# Mutating a nanobody against 6-carboxy-5,6,7,8-tetrahydropterin synthase

The target is bacterial 6-carboxy-5,6,7,8-tetrahydropterin synthase.

Target sequence: MYAVAVEREFIARHALGGDAPAAEQAPHAHAYRVECRVSGPRLDGQGYLVDLDRLAAALEAAIAGLRDRLLNELAEFRGVNPSLEHLARVVCARVRASGTVPEGCRLAVTAWESRQAWASFAEDG

Starting nanobody, numbered sequentially along the chain: DVQLQESGGGLVQAGGSLRLSCAASGSISDFNFVGWWRQAPGKEREFVARILLGTSIFLADSVKGRFTISIDSAENTLALQMNRLKPEDTAVYYCFALEGSLYWGQGTQVTVSS

The two are predicted to dock like this:
């Protein structure tokens, strides 16, 4: 299995619902890091798994609408807590929609809101 | 929220052409990306084509040379010109757009008869 990844960082805001402490229920900012990883068994005729410039552009497009936004207000987060797990899923779906990931490749998005804690969402190709 | 509505689907003979349109409720040329996916009966969704940041076009290998994707700024629509259609192109075609969030249309049926 070959794998390649691109990463981006961004700031966005969220408010947590349910059992969260009162301070977390008000909108507040987080610095997020996201890794977009593509893996698969075959390279193209040029020896690439996926065009990394195209993958980076797709990731940038996926997060551009998240920057400085309140995640709770975005359509993809309507009706769900904007948890790190849901953020990973939303970014994964946006990158997948771009068509950049070849058929037969796995796409995995990992998101961090701190140095130690992450969540991931993956789709097989 | 962005609303997307596809039109232009229908029944066509193999070798024929169709032009799909997707009307959007925002300025489509300003969207992060717009494009088309399709789903044949009993199959997974399949990427067809997209435009990234209004200028960067990418097409699936299966449609290269036959399909053209474009934005009509005057009509505020995304178009998919489909030429030399094959029975394998039979599917529901979905428009999608990324503008703040990812939005999908309801789909339009394309049927290519042999």
């Amino acid at each position: 299995m070959y794998a390649v990844a691109v990463e981006r960082e961004f700031i966005a805001r969220h408010a947590l619902g349910g059992d969260a402490p009162a301070a977390e229920q008000a909108p507040h900012a987080h610095a997020y890091r996201v890794e977009c990883r593509v893996s698969g068994p075959r390279l193209d005729g040029q020896g690439y798994l996926v065009d990394l410039d195209r993958l980076a552009a797709a990731l940038e497009a996926a997060i551009a609408g998240l920057r400085d936004r309140l995640l709770n207000e975005l359509a993809e987060f309507r009706g769900v807590n904007p948890s790190l797990e849901h953020l990973a899923r939303v970014v994964c779906a946006r990158v997948r929609a771009s068509g950049t990931v070849p058929e037969g490749c796995r796409l995995a998005v990992t998101a961090w809101e701190s140095r130690q804690a992450w969540a991931s969402f993956a789709e097989d190709g | 929220d962005v609303q997307l509505q596809e039109s232009g689907g229908g029944l066509v003979q193999a070798g024929g052409s169709l032009r799909l349109s997707c009307a959007a409720s925002g300025s489509i040329s300003d969207f992060n990306f717009v494009g088309w996916w399709r789903q044949a009966p009993g199959k997974e969704r399949e990427f067809v084509a997209r435009i990234l940041l209004g200028t960067s076009i990418f097409l699936a290998d299966s449609v290269k040379g036959r399909f053209t994707i474009s934005i009509d700024s005057a009509e505020n629509t995304l178009a998919l010109q489909m030429n030399r259609l094959k029975p394998e192109d039979t599917a529901v075609y979905y428009c999608f757009a990324l503008e703040g969030s990812l939005y999908w249309g309801q789909g339009t049926q394309v049927t290519v008869s042999s």

All structures and outcomes here are computed predictions, and none comes from an experiment.

## Step 1: R50L

The binder's Arg50, in CDR2, lies against the target's Ser98 and hydrogen-bonds to its backbone, while sitting near the like-charged target Arg54. With leucine here, the nanobody is predicted to bind much worse than the starting design.

No reliable binding position emerges. Leucine removes the charge repulsion, but its side chain cannot hydrogen-bond, and that loss probably matters more.

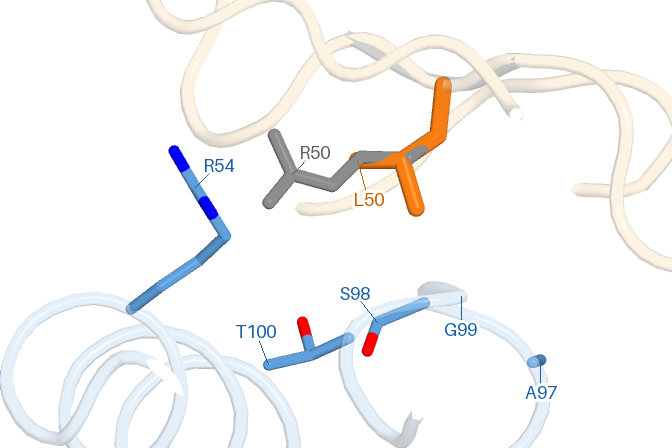
R50L is overlaid on the earlier pose near target Arg54 and Ala97 to Thr100, with the old side chain gray, the new one orange and target residues blue. In every panel, a dashed line is a polar contact in that particular model; a bond that most other predictions lack is treated as absent in the text.

## Step 2: Y103R

Tyr103, in the binder's CDR3, rests against Ala75 in a target helix. Replacing it with arginine gives a design predicted to bind far worse, so the starting design remains the current lead.

The arginine loses the alanine contact and sits near the target's Arg78, where the two positive charges likely repel. The binder's Ser101 also stops packing against Ala75.

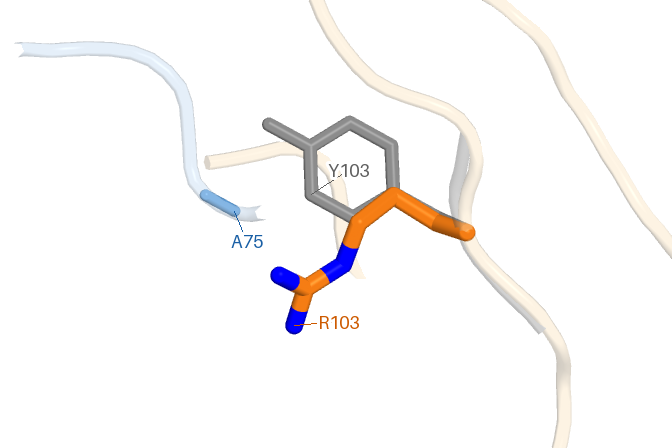
Y103R is shown beside target Ala75.

## Step 3: R50M

Methionine now replaces the binder's Arg50, the hydrogen-bond donor to the target's Ser98 backbone. This variant is predicted to bind much worse.

The model cannot place it with confidence. Methionine is long and flexible like arginine, so reach alone seems insufficient. Both replacements lack the polar tip.

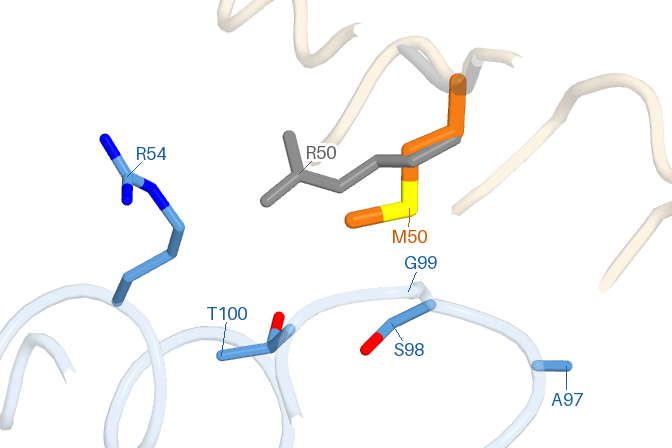
R50M is superimposed on the earlier pose, with target Arg54, Ala97, Ser98, Gly99 and Thr100.

## Step 4: L98D

The binder's Leu98, in CDR3, touches two helical target residues, Ala61 and Arg94. An aspartate in its place is predicted to bind far worse.

The complex has no dependable arrangement. An acid beside an arginine can look attractive, but arginine also has a hydrocarbon stem. Leucine probably supplies nonpolar packing in a spot where shielding a charge from water is costly.

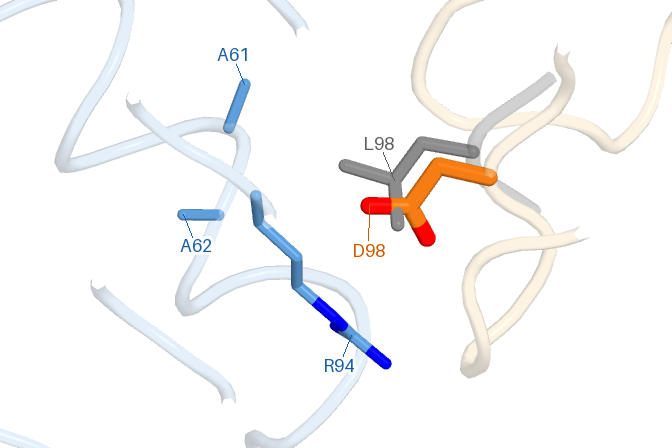
L98D appears with target Ala61, Ala62 and Arg94.

## Step 5: F58P

Phe58, in the binder's CDR2, lies against the target's Arg54 and Gly99. The proline mutant is predicted to bind much worse than the current lead.

Its position on the target is uncertain. Besides removing the aromatic ring, proline restricts the backbone and lacks an amide hydrogen, so it may distort this stretch of the nanobody.

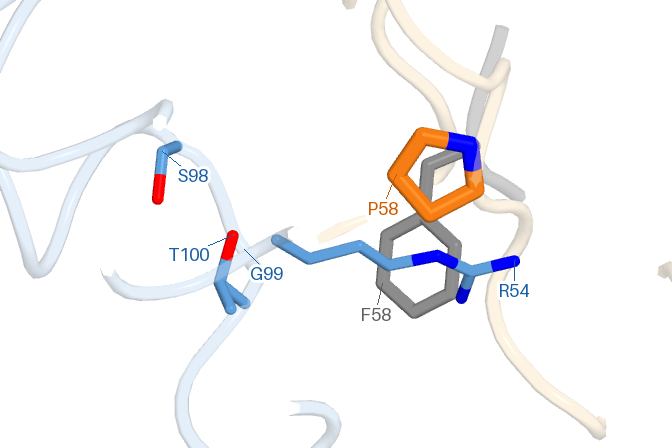
F58P is drawn near target Arg54, Ser98, Gly99 and Thr100.

## Step 6: F31A

The binder's Phe31, in CDR1, makes no consistent contact with the target. With alanine here, the design is predicted to bind better, and it becomes the current lead.

Ala31 makes no lasting contact either, but the neighboring Asn32 now touches the target's Ala61. The benefit seems indirect: removing a bulky ring may let CDR1 settle closer to the helix.

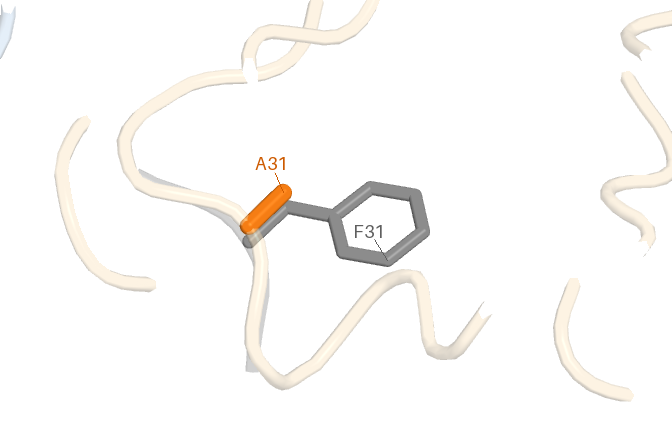
F31A is shown with no target residue close enough to draw.

## Step 7: F33L, S101H and L102F

In the current lead, CDR1's Phe33 touches the target's Ala61, Arg94, Ala97 and Ser98. In CDR3, Ser101 hydrogen-bonds to target Glu76 and the backbone of Ala75, which it also lies against. Leu102 contacts target Arg94 and Ala97, and its backbone bonds to Glu76. Mutating all three gives a nanobody predicted to bind far worse.

No convincing complex forms in the model. Shrinking one side chain and enlarging two may spoil a close fit, but no single mutation can be blamed.

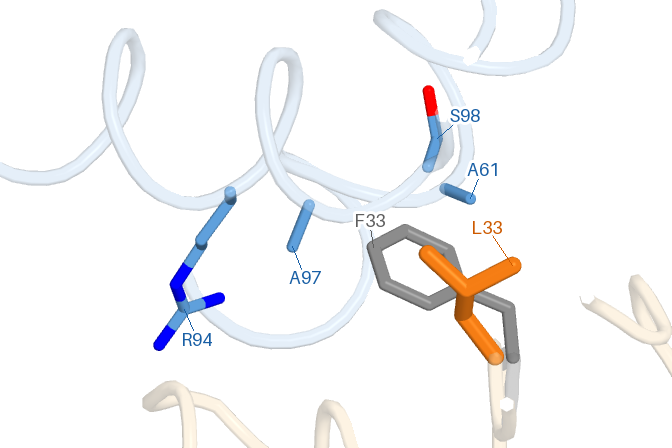
F33L is laid over the earlier pose, among target Ala61, Arg94, Ala97 and Ser98.

## Step 8: Y103R

The binder's Tyr103, still against the target's Ala75, is again changed to arginine, this time with F31A present. The result is predicted to bind worse than the current lead.

Arg103 once more gives up the alanine contact and approaches target Arg78. Seeing this in two backgrounds supports the idea that positive charge is unwelcome here.

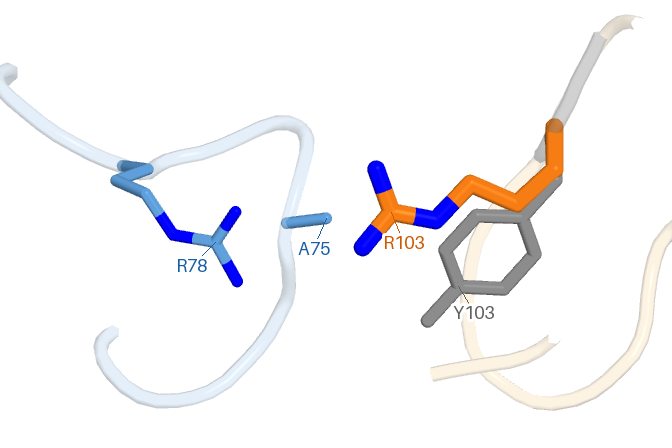
Y103R is shown with target Ala75 and Arg78.

## Step 9: L102K

The binder's Leu102 sits against the target's Arg94 and Ala97 and bonds to Glu76 through its backbone. Lysine at this position is predicted to bind much worse.

The model finds no trustworthy placement. Lysine could in principle keep the backbone bond, so the likelier problem is its charge, set into a nonpolar contact beside a target arginine.

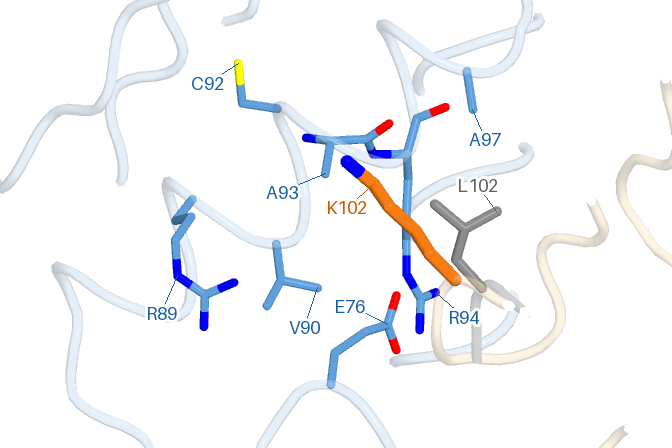
L102K is overlaid on the earlier pose, with target residues including Glu76, Ala93, Arg94 and Ala97.

## Step 10: F58L, S101K and L102V

These mutations replace the binder's Phe58 (against target Arg54 and Gly99), Ser101 (bonded to Ala75 and Glu76) and Leu102 (against Arg94 and Ala97). Together they yield a design predicted to bind far worse.

Its binding position is unresolved. Lysine may be too long for serine's hydrogen bonds, and valine too short for leucine's packing, but the three effects cannot be separated.

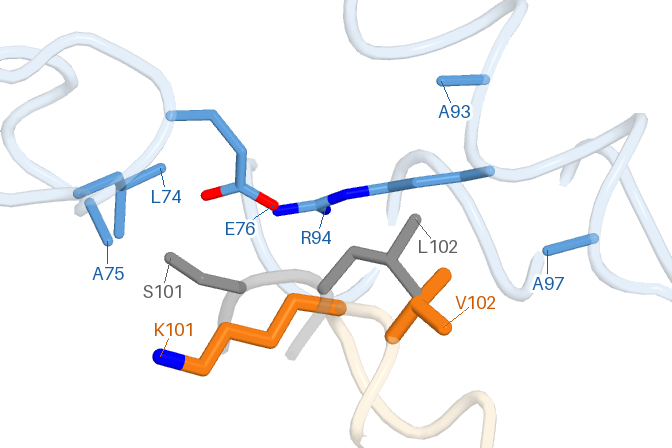
L102V and S101K appear near target Leu74, Ala75, Glu76, Ala93, Arg94 and Ala97.

## Step 11: G100I

Gly100, in the binder's CDR3, hydrogen-bonds through its backbone to the target's Arg94. With isoleucine, the design is predicted to bind about as well as before, and the current lead stays.

The backbone bond survives and the new side chain reaches Arg69 in a target loop, while the binder's Phe33 loses touch with Arg94. There appears to be room for a side chain, though the gain and loss may cancel.

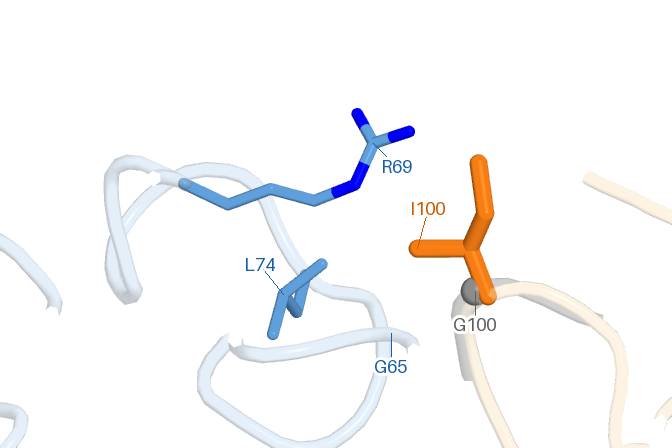
G100I is drawn with target Gly65, Arg69 and Leu74.

## Step 12: G100D

Aspartate now replaces the same binder glycine, whose one contact is the backbone bond to target Arg94. This design is predicted to bind better and takes over as the current lead, carrying F31A and G100D.

Asp100 keeps that bond and touches the target's Leu74, and the binder's Ser101 now nestles against Glu76. The nearby target arginines may favor an acid over isoleucine, although no salt bridge appears at this position.

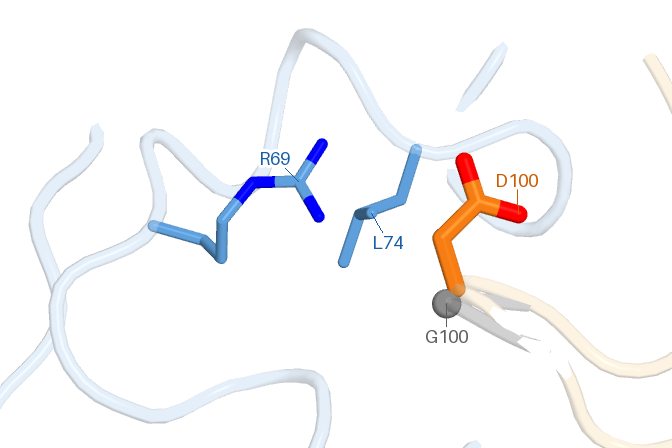
G100D is shown near target Arg69 and Leu74.

## Step 13: S101Y

The binder's Ser101 hydrogen-bonds to the target's Ala75 backbone and to Glu76, which it also lies against. The tyrosine variant is predicted to bind much worse.

The ring touches both residues but makes neither hydrogen bond. Elsewhere, the binder's Asp1 loses its salt bridge to target Arg78, Arg50 its packing against Ser98, and Tyr103 its contact with Ala75. Such scattered losses suggest that the bulky ring shifts the whole nanobody.

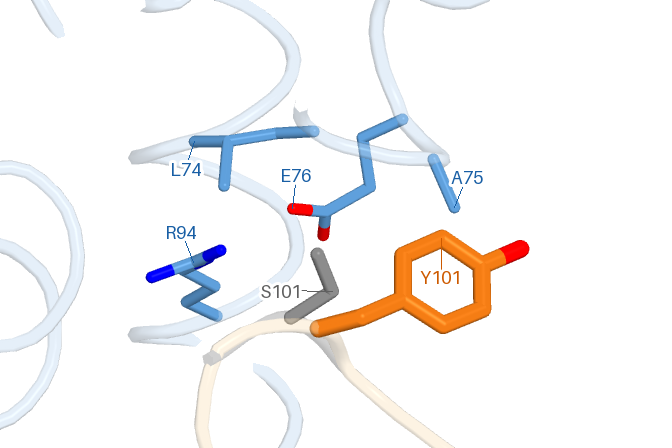
S101Y appears with target Leu74, Ala75, Glu76 and Arg94.

## Step 14: F33D, R50P and L52G

The binder's Phe33 covers target Ala61, Arg94, Ala97 and Ser98, Arg50 bonds to the Ser98 backbone, and CDR2's Leu52 touches Ala57. With all three mutated, the nanobody is predicted to bind far worse.

The model cannot settle on a complex. Two nonpolar side chains and a hydrogen-bond donor disappear at once, and proline and glycine may also disturb the backbone. Their separate contributions are unknown.

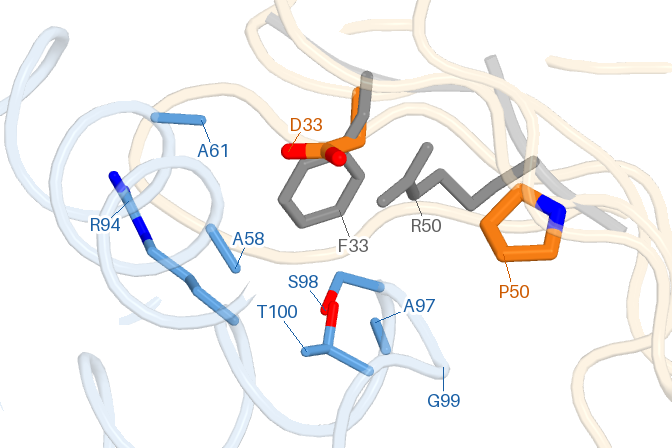
F33D and R50P are superimposed on the earlier pose, near target Ala58, Ala61, Arg94 and Ala97 to Thr100.

## Step 15: Y103F

This mutation removes only the hydroxyl from the binder's Tyr103, which rests against the target's Ala75. The variant is predicted to bind about the same, and it is not carried forward.

Phenylalanine keeps the alanine contact, suggesting that the ring matters and the hydroxyl is dispensable. The binder's Glu46 also moves away from the like-charged target Glu103, without evident benefit.

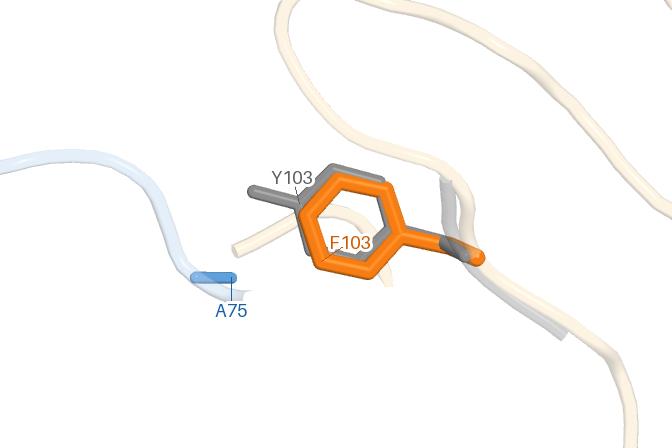
Y103F is drawn beside target Ala75.

## Step 16: L98M

In the current lead, the binder's Leu98 touches the target's Arg94. With methionine in its place, the design is predicted to bind worse.

Met98 still meets Arg94, but the binder's Phe33 trades its contacts with target Arg94 and Ala97 for one with Ala58. Leucine's branched shape may help hold that ring in position, so nonpolar character alone seems not to be enough.

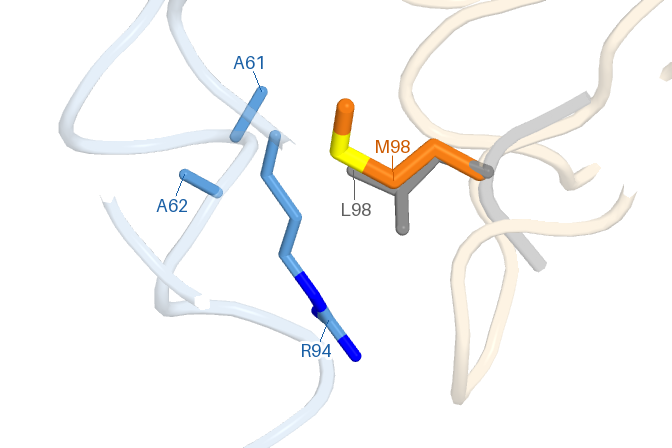
L98M is shown with target Ala61, Ala62 and Arg94.

## Step 17: N32K, S56D and F58L

The binder's Asn32, in CDR1, touches the target's Ala61. In CDR2, Ser56 has no regular partner, and Phe58 lies against target Arg54 and Gly99. The triple mutant is predicted to bind better and becomes the current lead.

Lys32 reaches both Ala61 and Ala64, and Asp56 forms a salt bridge with Arg54. Leu58 only grazes Arg54 and Ser98 to Thr100. The binder also gains hydrogen bonds from Arg50 to target Thr100 and from the Ile57 backbone to Arg54, while Leu98 touches Ala61 again.

Pairing the target's Arg54 with an acid is a plausible source of the gain, but no mutation was tested alone. F58L also appeared in step 10, so its effect may depend on the mutations that accompany it.

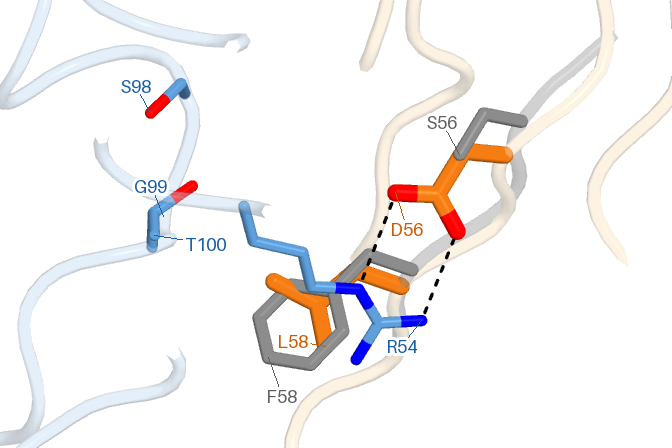
F58L and S56D are shown with target Arg54, Ser98, Gly99 and Thr100.

## The resulting design

The best design carries F31A, N32K, S56D, F58L and G100D. It is predicted to bind much better than the starting nanobody, and its interface is modelled with confidence.

Final sequence: DVQLQESGGGLVQAGGSLRLSCAASGSISDAKFVGWWRQAPGKEREFVARILLGTDILLADSVKGRFTISIDSAENTLALQMNRLKPEDTAVYYCFALEDSLYWGQGTQVTVSS

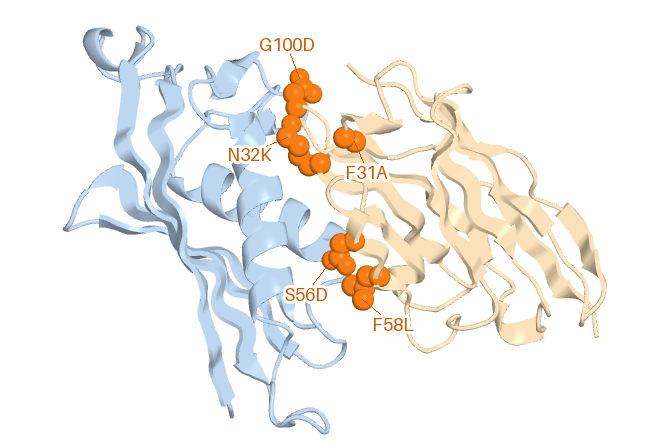
The whole complex is shown with the target pale blue, the binder pale orange and the mutated side chains as orange spheres.

## What this target wants from a binder

The predictions favor nonpolar side chains over the target's helical patch of Ala61, Arg94, Ala97 and Ser98. The binder's Phe33, Leu98 and Leu102 cover it, supported by Trp37, Phe47, Phe96 and Trp104, which were never varied.

Around that patch, they favor specific polar contacts: Arg50 bonding to target Ser98 and Thr100, and a small Ser101 bonding to Ala75 and Glu76. An aromatic ring at binder position 103 suits target Ala75, and alanine is preferred to phenylalanine at binder position 31. Acids appear to suit the rim, with binder Asp100 beside target Leu74, Asp1 paired with Arg78, and Asp56 paired with Arg54, though Asp56 was only tested in combination.

On the binder, the predictions argue against aspartate or methionine at 98, lysine at 102, arginine at 103, a bulky residue at 101, proline at 58, and nonpolar replacements for Arg50. The gains come from positions with few or no contacts, so the predictions favor preserving the well-connected center and adjusting its edges.